Designing a minibinder against a CobQ/CobB/MinD/ParA domain protein

A phenylalanine in a target loop lay where both helices of the starting binder could reach it, with target proline, tyrosine and tryptophan rings offering further nonpolar surface. The target was a CobQ/CobB/MinD/ParA nucleotide binding domain-containing protein from Bacillota, and the binder was a 63-residue minibinder. None of the designs was made or assayed, so every structure and outcome here is a computed prediction.

Target sequence: MKKGADITIITGHFGSGKTEISINLALEARKTNARTSVADLDIVNPYYRARDARNIFEQNGIELIAPAERLAAADLPIVPGDMSRVIYDPAYKLIVDAGGDKDGATALGQFYNDWKEMKPEVLFILNANRPYVSTLEGAVETLQKIEKASRLKITGIINNSNVGSETTIQDVEKGFALGKELSDKLGIPLLYTMVPQHLSAESAGIESESQVKVISRYLKLPWEM

Starting binder sequence: SEYARMVLEKLARLALDQGAAATTARWKRHYRRMQQWILSTLEKMPGADPDIKRRLREGIAAL

Folding the sequences together gives this model.
């Protein structure tokens, strides 16, 4: 008997692609789960993109739990009451998009007793192409800071190493190599590698050593062409 | 709005920090574009912190 929702928490550093991964996973989950929800705890969420993500969720029957859109509410660490309702509802698949900074990880920590009871899947999203996480030491430090701030243990690593539309297969392979080193060092499984859709034909080498998932791009950042 | 400005100023600090650590031409170009967009947007906002705008100009020039 399920104690509550099937819960996946998405965490990682700034620029790791957490929101894009959350959208992709929610859309996949919605195909087999009538009740699918995304909780947005990322207070550095680029508000200029929030409308696009909300529209995608609404068009696909995915419930969004997010801070009130009033400016004053957005300045506070957010603990929406709807979050507690969904956590303990076994009809739900809940994806939690946690912020990559201290405030987002702290917001996760507010639910410590709930997570301790529910034992969610906690995914660290690695983009090895970003500064400070392109070395093993930097990736370890980043992961451990998130665990400390959130009071959660990370249960899986996702390689989402990319440079947006300029991503090459070598960028993805570099991320796989670092993700494997991180996995071996910390004893946390590297679950799969996200491959951008434009590289899906080139992924055979990675598929021989790791499970691969194709990631579709739903968000366009204004500084990207 | 004030919320939009505060979020962009926080994003600026993150972009400056990561841009200072960029080592390849591709990554320098990425952070230059990001900092340029943030700066141009902040310049249209009343009350934007002049120190953040100055740091963005310096960061763009260094990249």
């Amino acid at each position: 008997m399920k104690k509550g929702a099937d819960i996946t928490i998405i965490t990682g550093h700034f620029g790791s692609g957490k929101t894009e991964i959350s959208i992709n996973l929610a859309l996949e989950a919605r195909k087999t789960n009538a009740r699918t929800s995304v909780a947005d705890l990322d207070i550095v969420n680029p508000y200029y993109r929030a409308r696009d993500a909300r529209n995608i969720f609404e068009q696909n029957g995915i419930e969004l739990i997010a801070p009130a859109e009033r400016l004053a509410a957005a300045d506070l660490p957010i603990v929406p009451g709807d979050m507690s309702r969904v956590i303990y509802d076994p009809a739900y698949k809940l994806i939690v998009d946690a912020g990559g900074d201290k405030d987002g990880a702290t917001a996760l920590g507010q639910f410590y007793n709930d997570w301790k009871e529910m034992k969610p899947e906690v995914l660290f999203i690695l983009n090895a192409n970003r500064p400070y996480v392109s070395t093993l030491e930097g990736a370890v430090e980043t992961l451990q800071k998130i665990e400390k701030a959130s009071r959660l243990k990370i249960t899986g690593i996702i390689n989402n190493s990319n440079v947006g539309s300029e991503t090459t297969i070598q960028d993805v392979e570099k991320g796989f190599a670092l993700g494997k080193e991180l996995s071996d060092k910390l004893g946390i499984p590297l679950l799969y590698t996200m491959v951008p859709q434009h590289l899906s034909a080139e992924s055979a080498g990675i598929e021989s050593e790791s499970q691969v998932k194709v990631i579709s791009r739903y968000l366009k950042l204004p500084w990207e062409m | 709005s004030e919320y939009a400005r505060m979020v962009l100023e926080k994003l600026a600090r993150l972009a400056l920090d990561q841009g200072a650590a960029a080592t390849t031409a591709r990554w320098k170009r990425h952070y230059r574009r990001m900092q340029q967009w943030i700066l141009s947007t902040l310049e249209k906002m009343p009350g934007a912190d002049p120190d953040i705008k100055r740091r963005l100009r310096e960061g763009i020039a260094a990249l």

That phenylalanine, target Phe14, met Leu11, Leu14 and Gln18 of the binder's first helix and Met34 of its second. The first helix also reached target Tyr132, while the second lay against target Asn129, Arg130, Pro131 and Trp223. Each trial introduced one mutation into the current lead, the best design up to that point, and was judged against it.

1. Leu14Gln, in the first helix, was predicted to be neutral. Like the leucine, the glutamine rested against target Phe14, and its amide added a hydrogen bond to target Asp101. The new bond may only have repaid the cost of placing a polar group beside an aromatic ring. The starting design remained the current lead.

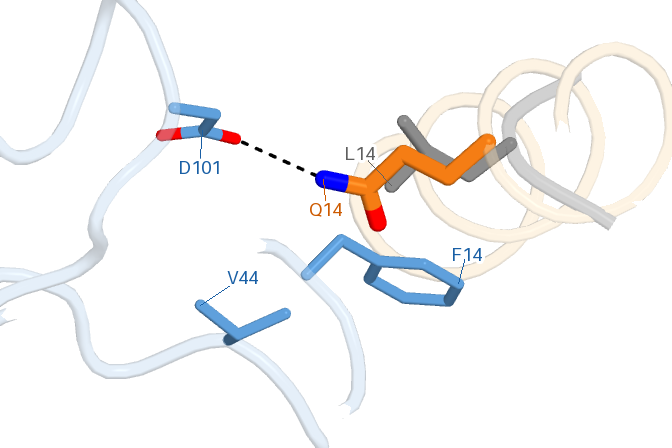
Leu14Gln, with the old side chain in gray, the new one in orange, and target Phe14, Val44 and Asp101 in blue. Here and below, any dashes link polar atoms that lie close in one sampled model; the text counts only contacts that most of the models share.

2. For Met6Arg, the prediction was neutral. The methionine, in the first helix, had no consistent partner, whereas the arginine formed a salt bridge with target Asp75. Ion pairs exposed to water often contribute little, which may have been the case here. The mutation was not kept.

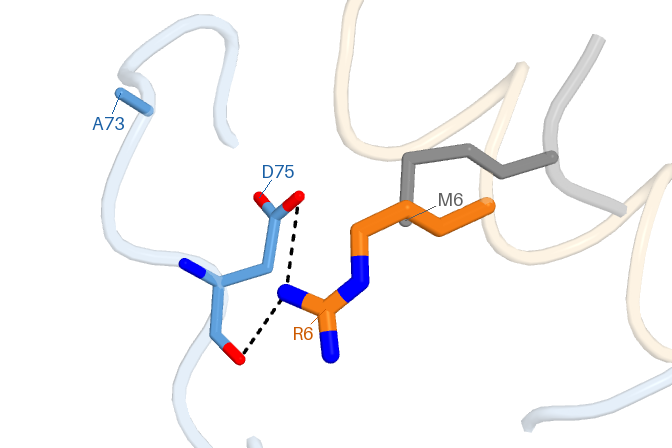
Met6Arg, shown with target Ala73 and Asp75.

3. Glu2Thr was predicted to make no appreciable difference. Neither side chain held a steady contact with the target from this position at the start of the first helix, and the glutamate stayed.

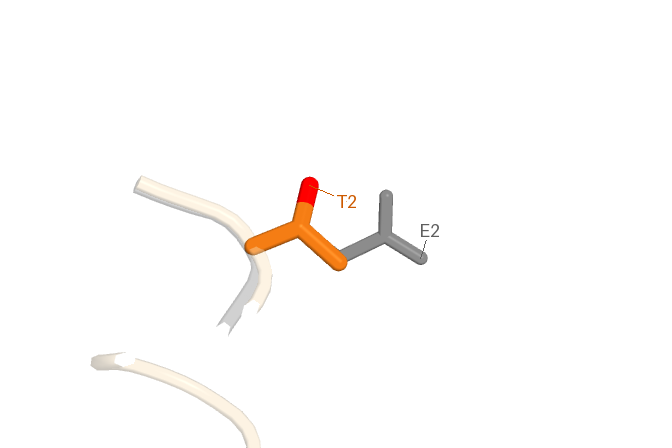
Glu2Thr, with no target residue near enough to be drawn.

4. Trp27Gln, in the second helix, was predicted to be strongly beneficial. The tryptophan had hydrogen-bonded to the backbone of target Asn129 while pressing against Asn129, Arg130 and Val163. Glutamine preserved the bond but lay against target Pro131 instead. Binder Gln18 gained contact with target Tyr132, and binder His30 and Tyr31 gave up their hydrogen bonds to target Arg130, with His30 now resting against it. The slimmer amide probably satisfied the backbone while letting the binder settle better against this loop. This design became the current lead.

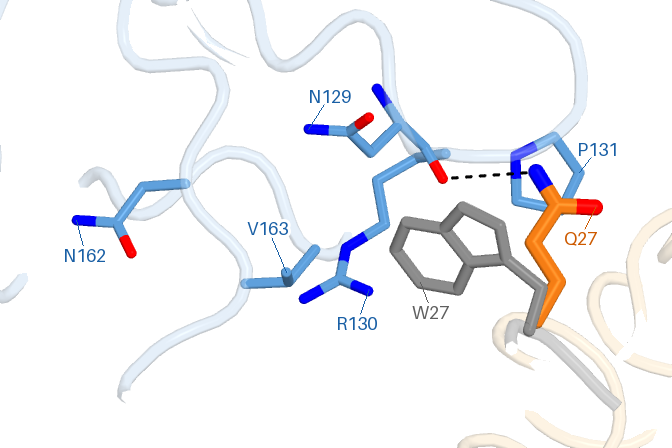
Trp27Gln, shown with target Asn129, Arg130, Pro131, Asn162 and Val163.

5. Asp17Glu came out neutral in the prediction. The aspartate, in the first helix, had lain against target Tyr132 and hydrogen-bonded to it through both backbone and side chain, whereas the longer glutamate only grazed it. The contacts did not explain why this loss was tolerated. Aspartate was retained.

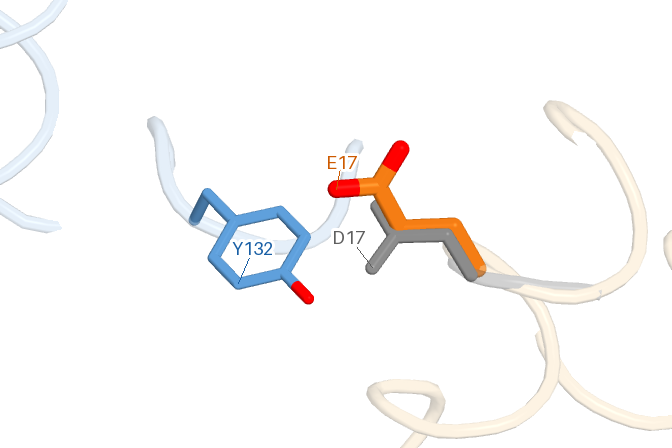
Asp17Glu, shown with target Tyr132.

6. Leu11Val was predicted to be neutral. The leucine had reached from the first helix to target Phe14, Val44 and Trp223, and the shorter valine reached only Val44. New contacts from binder Tyr3 to target Glu69 and Arg70, and from binder Lys10 to target Ile43, may have compensated. The current lead kept its leucine.

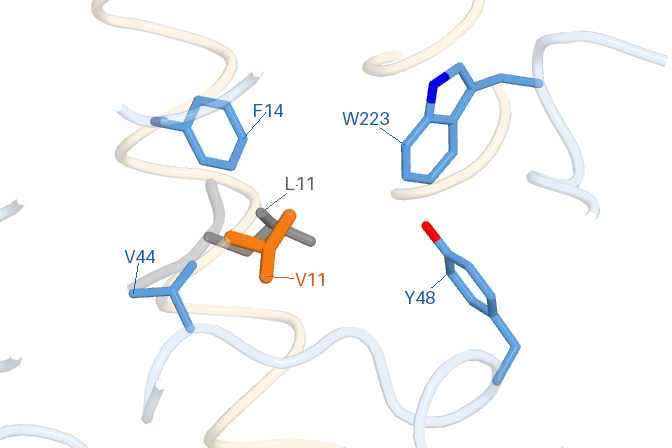
Leu11Val, shown with target Phe14, Val44, Tyr48 and Trp223.

7. Gln27Phe was predicted to be strongly deleterious. The ring lost the hydrogen bond to the backbone of target Asn129 and the contact with Pro131, and leaned on Asn129, Arg130 and Val163 as tryptophan had. Binder His30 also returned to hydrogen bonding with target Arg130. Because tryptophan had made the backbone bond and still fared poorly, aromatic bulk seemed the likelier shared problem. Glutamine stayed.

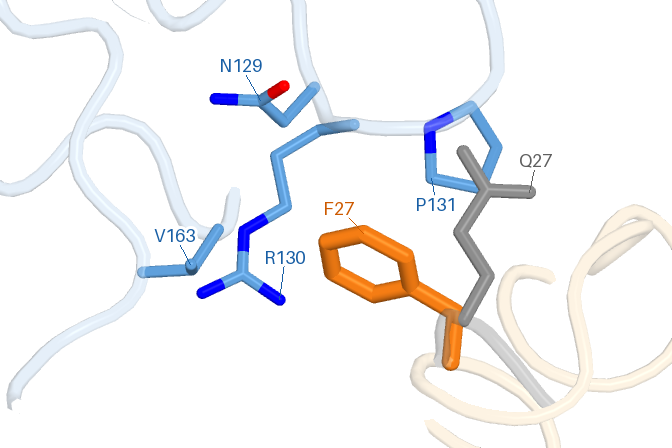
Gln27Phe, shown with target Asn129, Arg130, Pro131 and Val163.

8. For Tyr31Trp, in the second helix, the predicted effect was deleterious. The tyrosine had rested on target Pro131, but the larger indole met target Phe14 instead. Binder Gln27 lost Pro131 and binder Met34 lost Phe14, which suggested that the indole displaced useful neighbors. Contacts gained near the binder's amino terminus evidently did not make up for this, and the mutation was dropped.

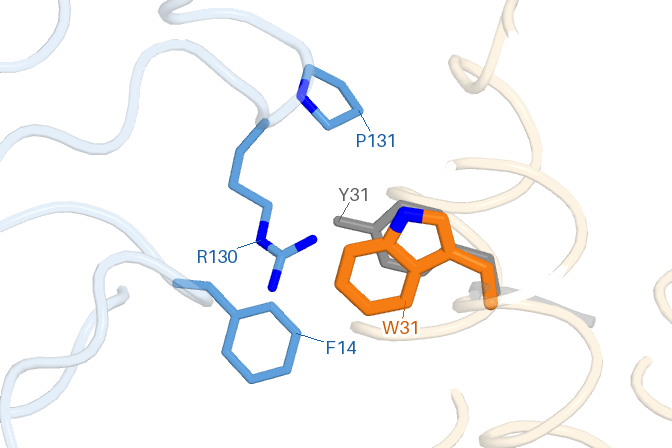
Tyr31Trp, shown with target Phe14, Arg130 and Pro131.

9. Ala22Arg, in the loop between the first two helices, was predicted to be deleterious. The alanine had just brushed target Pro131, and the arginine found no lasting partner. Binder Gln18, Gln27 and Met34 lost their respective contacts with target Tyr132, Pro131 and Phe14, so the long, charged side chain may have shifted the seating of both helices. Alanine was retained.

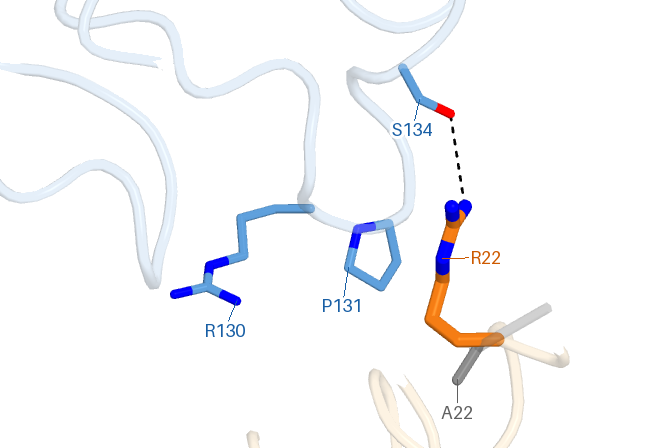
Ala22Arg, shown with target Arg130, Pro131 and Ser134.

10. Asp17Tyr had a deleterious predicted effect. The tyrosine still lay against target Tyr132 and kept the backbone hydrogen bond, but lost the side-chain one. Binder Gln18 left Tyr132 and bonded to the backbone of target Phe14. Since glutamate had shed the hydrogen bonds without penalty, crowding by the new ring was the more plausible cause. The current lead was unchanged.

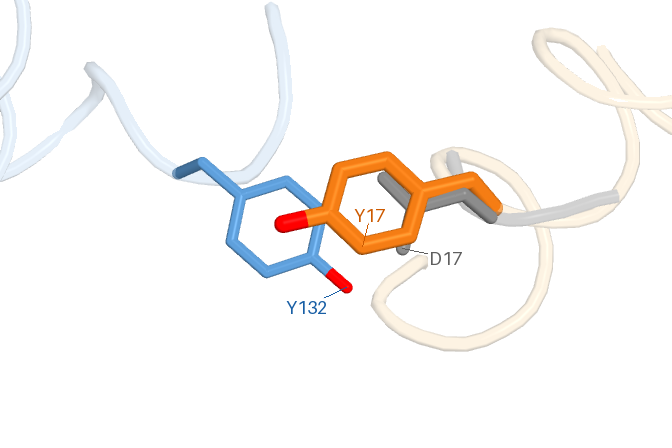
Asp17Tyr, shown with target Tyr132.

11. Gln18Tyr was predicted to be beneficial. Both residues, late in the first helix, touched target Phe14, Pro131 and Tyr132, so the gain involved no new partner. A flat aromatic side chain probably complemented these rings better than a flexible amide did. The design carrying Gln27 and Tyr18 became the current lead.

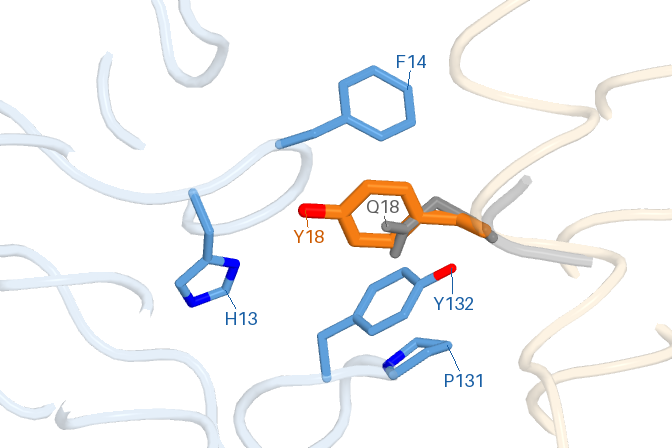
Gln18Tyr, shown with target His13, Phe14, Pro131 and Tyr132.

12. With Ala22Glu, the prediction was strongly deleterious. The glutamate made fuller contact with target Pro131 than alanine had, and binder Arg26 gained a hydrogen bond to the backbone of target Glu166. However, binder Gln27 lost Pro131, binder Leu14 lost target Val44, and the backbone of binder Asp17 lost its bond to target Tyr132. As both charges had now fared badly here, the loop appeared to need a small, uncharged residue. Alanine stayed.

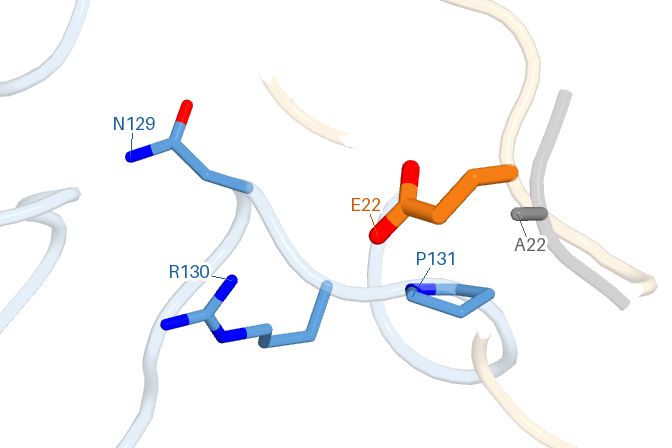
Ala22Glu, shown with target Asn129, Arg130 and Pro131.

13. Ala15Asp, in the first helix, was predicted to be deleterious. Alanine had only skimmed target Phe14, while aspartate pressed against it, presumably at the cost of stripping water from a carboxylate. The second helix gained contacts along target Leu221 to Trp223, but binder Leu11 and Trp37 lost Trp223, and binder Met34 lost Phe14. The mutation was discarded.

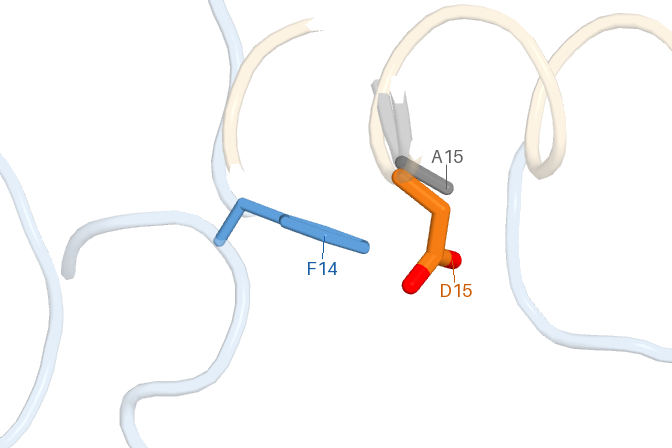
Ala15Asp, shown with target Phe14.

14. Ser1Asn was predicted to be neutral. At the binder's amino terminus, either small polar residue made only glancing contact with target Glu69. Serine was kept.

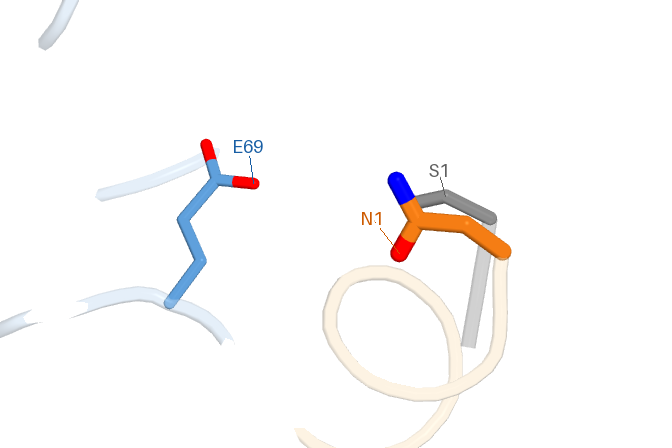
Ser1Asn, shown with target Glu69.

15. Met6Gln left the prediction essentially unchanged. The methionine had lightly touched target Ala72, and the glutamine had no steady partner. Together with the arginine result, this suggested a tolerant position at the edge of the interface. Methionine remained.

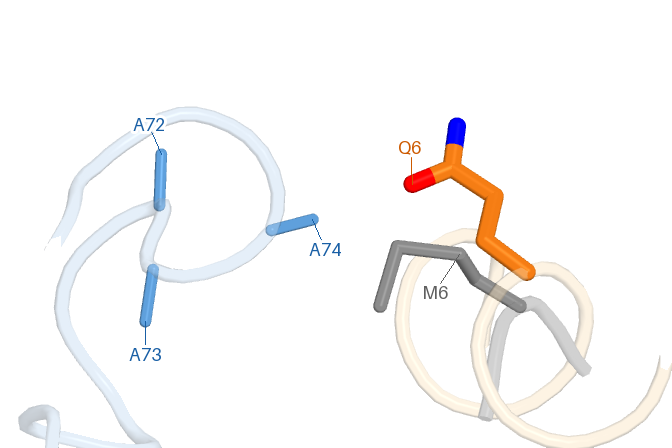
Met6Gln, shown with target Ala72, Ala73 and Ala74.

The best design overall carried Trp27Gln and Gln18Tyr. Together they were predicted to be strongly beneficial relative to the start, and the interface was modelled with confidence.

Final binder sequence: SEYARMVLEKLARLALDYGAAATTARQKRHYRRMQQWILSTLEKMPGADPDIKRRLREGIAAL

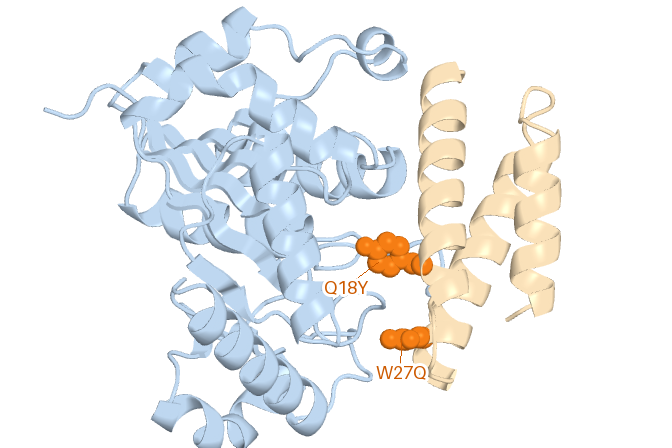
The final complex, with the target in pale blue, the binder in pale orange, and the side chains introduced by Gln18Tyr and Trp27Gln as orange spheres.

The predictions favored a binder that covered target Phe14 and the loop from Asn129 to Tyr132 together. Binder position 18 did better with an aromatic ring against target Phe14, Pro131 and Tyr132, and position 27 with a slim amide that bonded to the backbone of target Asn129 while touching Pro131. Binder Leu11, Leu14, Met34 and Trp37 supplied nonpolar contact around target Phe14 and Trp223, although valine at 11 and glutamine at 14 were tolerated. Position 17 accepted either acidic residue, and position 31 preferred tyrosine to tryptophan. Binder Arg26 and Arg29 paired with target Asp171 and Glu166, but no trial tested their worth, and mutations at binder positions 1, 2 and 6 mattered little.

The predictions disfavored aromatic bulk at binder positions 17 and 27, and larger, charged replacements for Ala15 and Ala22. Most deleterious mutations broke the contact of binder Gln27 with target Pro131, that of binder Met34 with target Phe14, or both, so the favored side chains were those that suited their own site without unseating their neighbors.